Editing a minibinder against a DUF960 protein

The starting design is a 76-residue helical minibinder that rests its first and third helices against a DUF960 domain-containing protein from Eubacteriales.

Target sequence: MFDRERYLTKGVAKEIEVEMQILLWSLVDNLQPPKDYLQVFELLKLSNGSTRIVHTQEEPEYRSEISVDIEVSKERLKIFIIDSGEYSTMLLSSEY

Starting design: DDDIIERYKQAIQSMLRIARRLARRDGDAREYVEKLEELVDEFSENADDIDGAQKLLEEVYGILAEILEILVRKNQ

Backbone model:
């Protein structure tokens, strides 16, 4: 799961810098199996310019929270990483 | 060849920048960032073929994973 080709949408490319994209993929890779097909990331802009990343999945239930000094342009973004079997896609929740 | 090595170099530099931005808030993670910095310096001085660049990228990604484990555990 999440071990095939990786794609992202134009919306992600526009809103999310490459280093943040790499970090979100690495959080999925660092997650212990079994993994849910849907990985949810909430990116929250902090007043000091850093970003809080809340990572969740439903089954098995998992939640983690880290902060990183990588800026996001909006106060809040919700990002999905979805495994479709032969490929995985990073997309904005608004693109779902 | 040279294009592929450049892509590996860019990925390695991106991962180092990510690690630094993660570790600014955590002294335990800083030790791993210092290890990454040493590895990247060694690669720059001993620039190799594609196999060497790929091996370094895998090692760098592994250290990034260790940093993430520390931070995730601390925020549980």
């Amino acid at each position: 799961m999440f071990d095939r080709e990786r794609y992202l949408t134009k919306g992600v490319a526009k809103e999310i810098e490459v280093e943040m994209q790499i970090l979100l993929w690495s959080l999925v890779d660092n997650l212990q199996p079994p993994k849910d097909y849907l990985q949810v990331f909430e990116l929250l802009k902090l007043s000091n310019g850093s970003t809080r990343i809340v990572h969740t999945q439903e089954e098995p239930e998992y939640r983690s929270e880290i902060s990183v000094d990588i800026e996001v342009s909006k106060e809040r973004l919700k990002i999905f990483i979805i495994d479709s079997g032969e490929y995985s896609t990073m997309l904005l929740s608004s693109e779902y | 060849d040279d294009d592929i090595i450049e892509r590996y170099k860019q990925a390695i530099q991106s991962m180092l920048r990510i690690a630094r931005r993660l570790a600014r808030r955590d002294g335990d993670a800083r030790e791993y960032v210092e290890k990454l910095e040493e590895l990247v310096d060694e690669f720059s001085e001993n620039a190799d073929d594609i196999d060497g660049a790929q091996k370094l990228l895998e090692e760098v990604y592994g250290i990034l994973a260790e940093i993430l484990e520390i931070l995730v555990r601390k925020n549980q």

On the binder's first helix, I18 and L22 meet a nonpolar patch around target L23, while R17, R24 and R25 form salt bridges with target E19 and D69. On its third helix, Y61 and L68 lie along a target helix, and V72 and N75 reach a neighboring strand. All structures and binding effects here are computed predictions, not laboratory measurements. Each step edits the best design so far, called the incumbent, and edits always name binder residues.

1. Q: R21 lies against target D69 and I70, with a backbone hydrogen bond to D69, and L22 touches target L23 and V68. What does R21->Y + L22->M do? A: The variant is expected to be a much weaker binder, and the start remains the incumbent. No reliable binding arrangement emerges. Losing a positive charge beside an acid may hurt, as may reshaping a nonpolar contact.

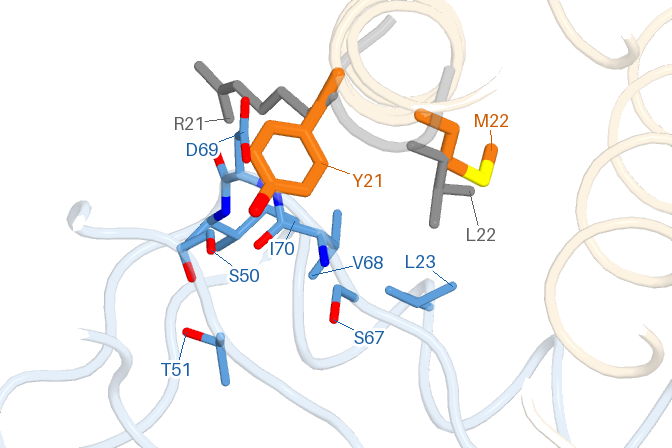
R21->Y + L22->M laid onto the earlier pose near target L23, V68 and D69, with old side chains gray, new ones orange and target residues blue. Here and below, any dashes link polar atoms that lie close in one sampled model; the discussion ignores those that don't recur across predictions.

2. Q: R21 and R24 both touch target D69, R24 through a salt bridge. How does R21->E + R24->K fare? A: Much weaker binding is expected, with no dependable placement on the target. Lysine preserves the charge at 24, so suspicion falls on the glutamate, which target D69 would probably repel.

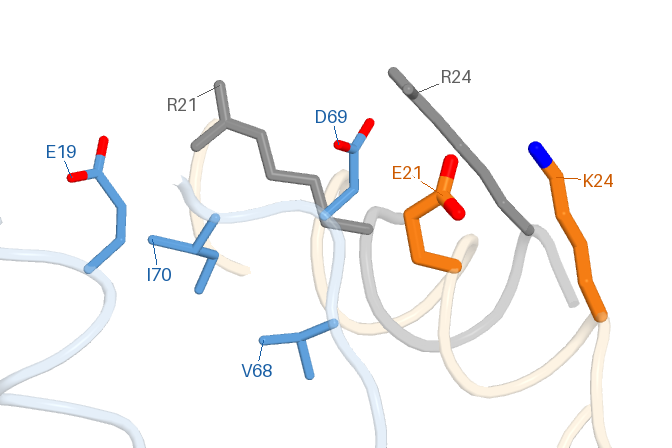
R21->E + R24->K near target E19, D69 and I70.

3. Q: R25 pairs with target D69, and L68 nestles against target L23, S26 and L27. What follows from R25->K + L68->F? A: We expect a far weaker binder. Its position is uncertain, but since lysine keeps the charge, the likelier problem is a rigid ring crowding the space that leucine fills.

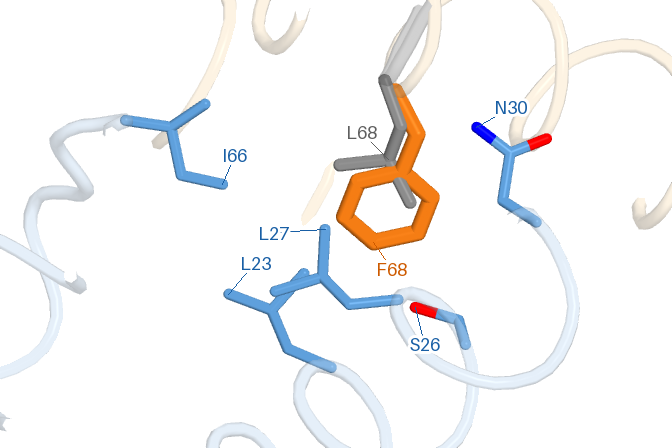
L68->F laid onto the earlier pose near target L23, S26 and L27.

4. Q: Y61 touches target S26 and hydrogen-bonds to target D29, while L64, A65 and L71 graze target S26, N30 and E65/I66, respectively. What about Y61->R + L64->K + A65->G + L71->V? A: This too is expected to be a much weaker binder, and it finds no clear seat. Removing the tyrosine ring may cost a useful contact, and glycine may loosen the helix, but neither is tested alone.

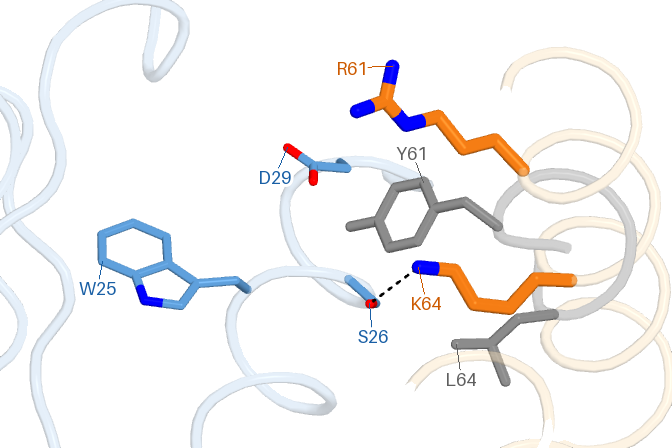
Y61->R + L64->K near target W25, S26 and D29.

5. Q: R21 and R25 engage target D69, L22 meets target L23 and V68, and A65 brushes target N30. Where does R21->F + L22->M + R25->Q + A65->G lead? A: It leads to a much weaker expected binder. F21 touches target D69 and I70 without the backbone hydrogen bond, Q25 cannot form a salt bridge, and M22 loses steady contact. Binder S14 gains target E19, but I18 leaves target L23 and V72 leaves target S64. Charge pairing and nonpolar fit both seem to suffer.

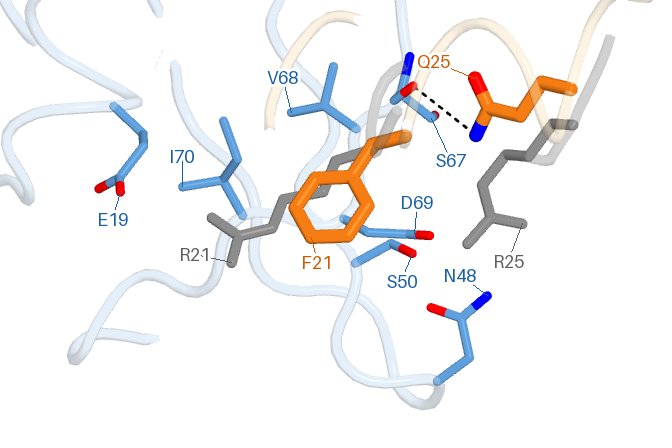
R21->F + R25->Q near target S67, D69 and I70.

6. Q: With R21 against target D69 and I70, and L22 against target L23 and V68, what comes of R21->Q + L22->Q? A: The prediction is a far weaker binder with no well-defined complex. Glutamine is plausibly a poor match twice over, being uncharged beside an acid and polar beside greasy side chains.

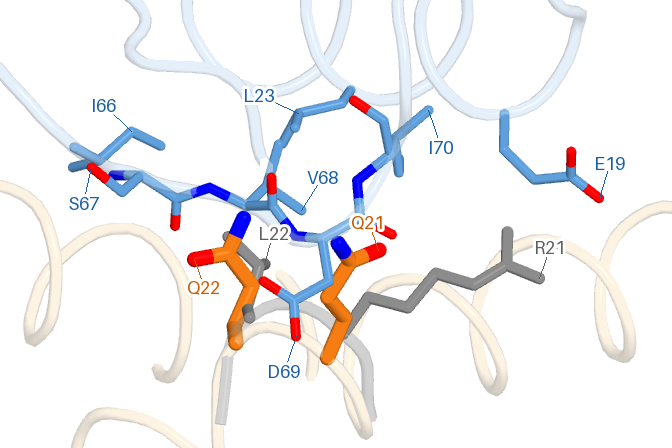
R21->Q + L22->Q laid onto the earlier pose near target L23, V68 and D69.

7. Q: R24 and R25 pair with target D69, L68 touches target L23, S26 and L27, and binder E69 skims target N30. What is the effect of R24->K + R25->D + L68->V + E69->A? A: This is expected to be about as strong a binder as the incumbent, which stays. K24 keeps its salt bridge, D25 has no steady partner, and V68 touches target L27 and N30. Binder R21 loses its backbone hydrogen bond and target I70, and V72 loses target S64. The contacts do not explain why these losses cost so little, though the bridge from 25 appears dispensable here.

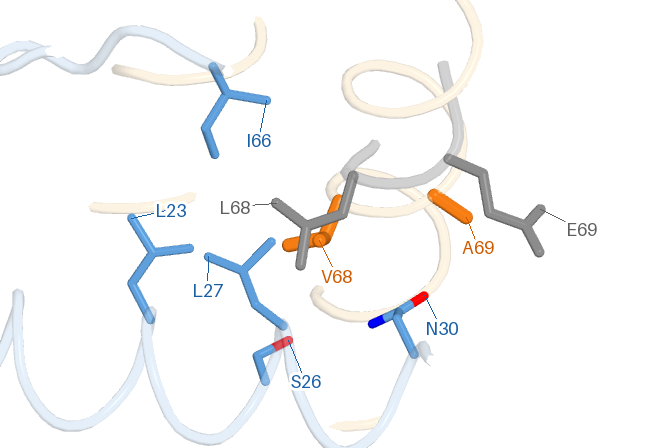
L68->V + E69->A near target L23, L27 and N30.

8. Q: L22 sits against target L23 and V68, and A65 just reaches target N30. How does L22->M + A65->T compare? A: A much weaker binder is expected. M22 only grazes leucine's former partners, and T65 only grazes target S26 and N30. Binder I18 loses target L23, R21 its backbone hydrogen bond, and V72 target S64. Either edit may be shifting the helices out of their fit.

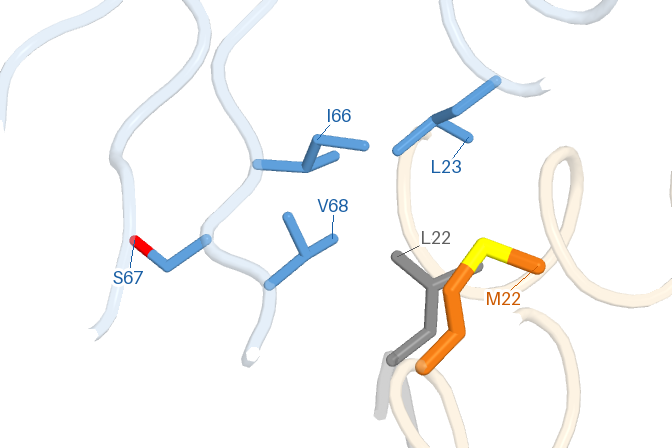
L22->M near target L23, I66 and V68.

9. Q: I18 touches target E19, I22 and L23, L22 touches target L23 and V68, and R21 and R25 meet target D69. What happens with I18->Y + R21->Y + L22->D + R25->Y? A: The result is expected to be a far weaker binder, and it cannot be placed with confidence. Bulky rings may crowd this face, and aspartate would bring a charge to a nonpolar patch.

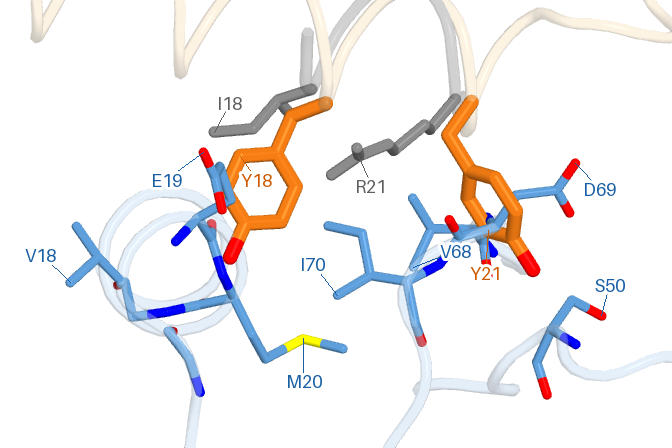
I18->Y + R21->Y laid onto the earlier pose near target E19, V68 and D69.

10. Q: I12 and Q76 have no steady target partners, I18 touches target E19, I22 and L23, and R21 lies against target D69 and I70. What does I12->V + I18->L + R21->K + Q76->N give? A: It is expected to be a stronger binder, and the whole set passes into the new incumbent. L18 keeps target I22 and L23, K21 forms a salt bridge with target E19, and N76 touches target S64 and hydrogen-bonds to the backbone of target E65. V12 stays out of contact. Binder A65 gains a backbone hydrogen bond with target N30, while V72 and N75 leave the strand. The new polar links may account for the gain, but no edit earns sole credit.

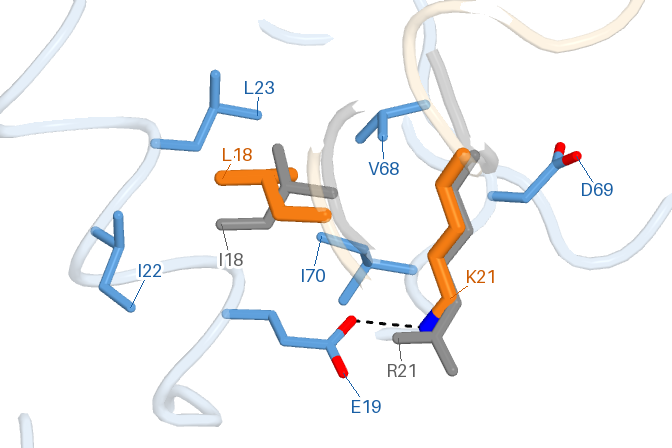
I18->L + R21->K near target E19, I22, L23 and D69.

11. Q: K21 now pairs with target E19, L22 meets target L23 and V68, and L64 and E69 brush target I22 and N30, respectively. What about K21->E + L22->I + L64->Y + E69->Q? A: Expect a much weaker binder, with no settled position. Glutamate probably turns attraction to target E19 into repulsion, although the other edits may contribute.

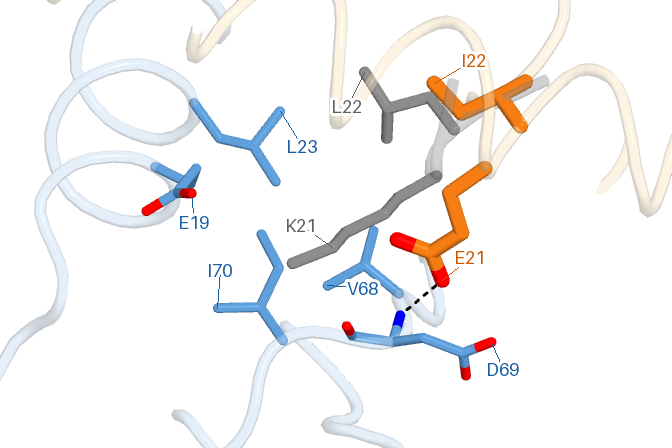
K21->E + L22->I near target E19, L23 and V68.

12. Q: R17 forms a salt bridge with target E19, and L18 rests on target I22 and L23. How does R17->H + L18->R do? A: Far weaker binding is predicted, and the docking is unreliable. Histidine is shorter and mostly neutral, while arginine puts a charge against nonpolar residues. A positive charge moved along by one position probably cannot do the same job.

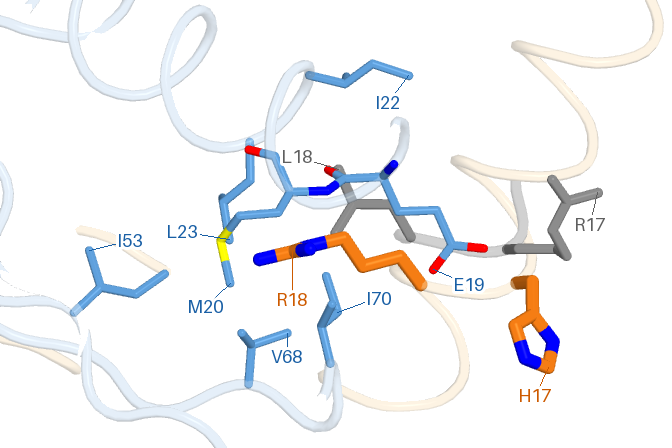
R17->H + L18->R laid onto the earlier pose near target E19, I22 and L23.

13. Q: L18 and L22 flank target L23, K21 pairs with target E19, and A65 has a backbone hydrogen bond with target N30. What results from L18->Y + K21->I + L22->V + A65->Q? A: This variant is expected to be a much weaker binder and has no trustworthy pose. Isoleucine cannot keep the salt bridge, and a larger residue at 18 with a smaller one at 22 may spoil the fit.

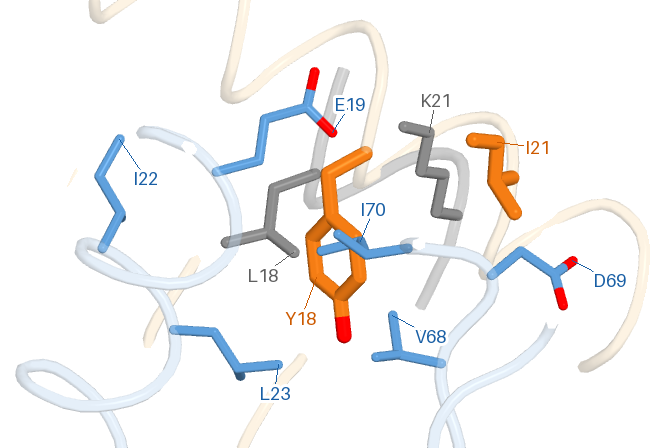
L18->Y + K21->I laid onto the earlier pose near target E19, I22 and L23.

14. Q: A11 grazes target I22, S14 grazes target V18, E19 and I22, K21 pairs with target E19, and N76 bonds to the backbone of target E65. Where does A11->V + S14->R + K21->Y + N76->E leave us? A: It leaves a much weaker expected binder, whose placement is unclear. The lysine's salt bridge is gone, glutamate lacks asparagine's hydrogen-bond donor, and larger residues at 11 and 14 may lack room.

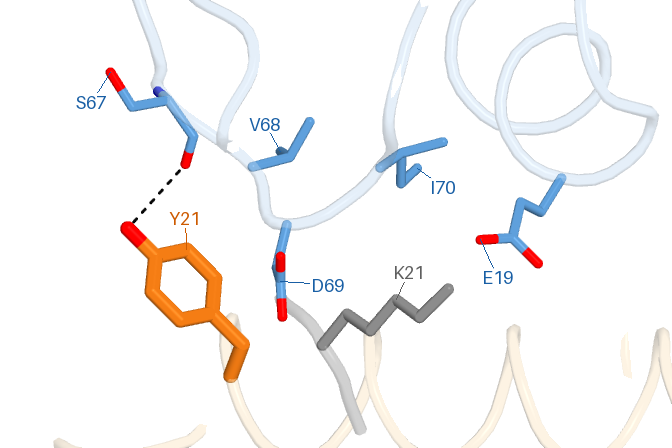
K21->Y near target E19, V68 and D69.

15. Q: L36, on the second helix, has no steady target contact, and L71 only brushes target I66. What does L36->I + L71->V change? A: The variant is expected to be a stronger binder and becomes the incumbent, with both edits kept. V71 settles against target I66, binder N76 adds contact with target E65, and I36 remains off the interface. The shorter valine may let the helix approach the strand, though I36 could help from within the binder. Valine's presence in step 4 suggests it cannot offset the other edits there.

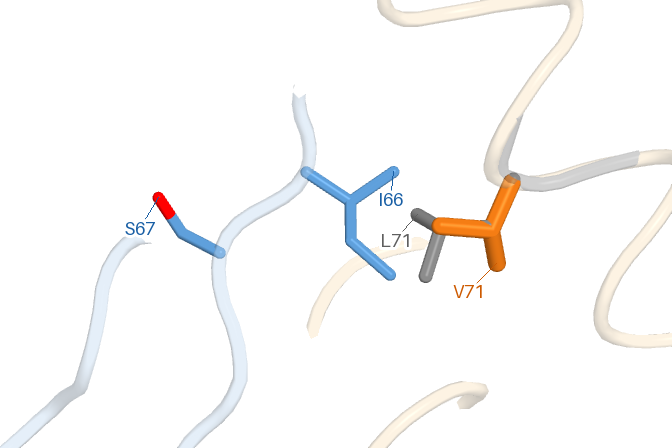
L71->V near target I66 and S67.

16. Q: L18 touches target I22 and L23, K21 pairs with target E19, L22 now just skims target V68, and L68 meets target L23, S26 and L27. How does L18->M + K21->R + L22->F + L68->K fare? A: A far weaker binder is expected, with no convincing arrangement. Arginine keeps the charge at 21, so likelier causes are lysine among the target's leucines or the bulk of phenylalanine.

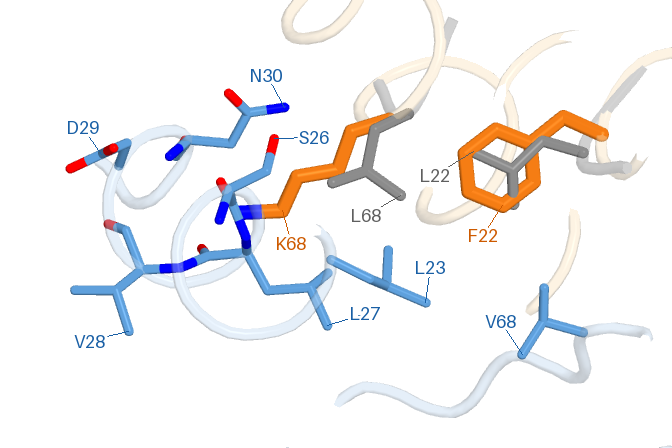
L22->F + L68->K laid onto the earlier pose near target L23, L27 and V68.

17. Q: L18 rests on target I22 and L23, and L68 on target L23, S26 and L27. What comes of L18->V + L68->Y? A: It is expected to be a much weaker binder, so the incumbent stays. V18 touches target E19, I22 and L23. Y68 touches target L27 and N30 and hydrogen-bonds to target Y62, but leaves target L23 and S26. Binder K21 gains contacts with target E19 and D69, whereas M15 loses target I22 and R25 loses its bonds to target S50 and D69. The ring may displace the binder, costing more than its hydrogen bond returns.

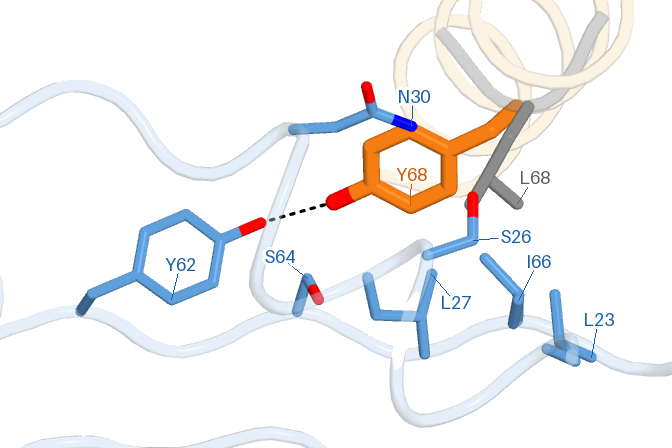
L68->Y near target L23, L27, N30 and Y62.

The best design overall comes from step 15 and carries I12->V + I18->L + R21->K + L36->I + L71->V + Q76->N. Its interface is predicted with confidence, and it is expected to be a much stronger binder than the start.

Final design: DDDIIERYKQAVQSMLRLARKLARRDGDAREYVEKIEELVDEFSENADDIDGAQKLLEEVYGILAEILEIVVRKNN

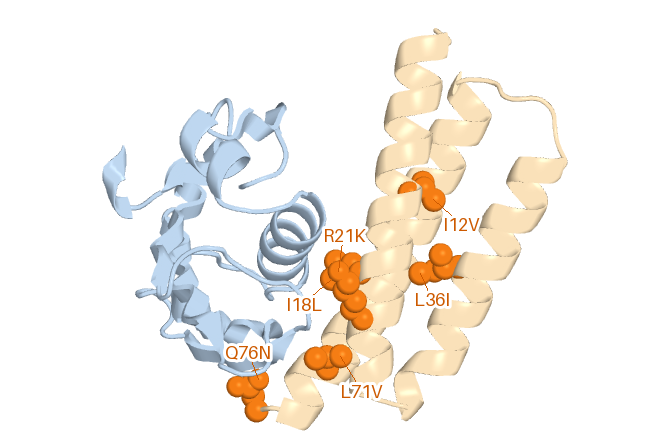
The whole final complex, with the target pale blue, the binder pale orange and side chains that differ from the start as orange spheres.

What does this target want? The predictions favor moderately sized nonpolar side chains on its helix: binder M15 and L18 at target I22, and L18 and L68 around target L23. They also favor keeping binder L22, since every variant replacing it is predicted to bind much more weakly. Around this patch they favor positive charges, with R17 and K21 facing target E19 and R24 and R25 facing target D69, though R25 seems negotiable. Along the third helix and tail, they favor Y61 at target S26 and D29, a small A65 by target N30, a compact V71 on target I66, and N76 bonding to the backbone of target E65.

They disfavor acidic or uncharged residues at binder position 21, and rings or charges at 18, 22 and 68. Because every step combines edits, these preferences are inferences from patterns across the variants.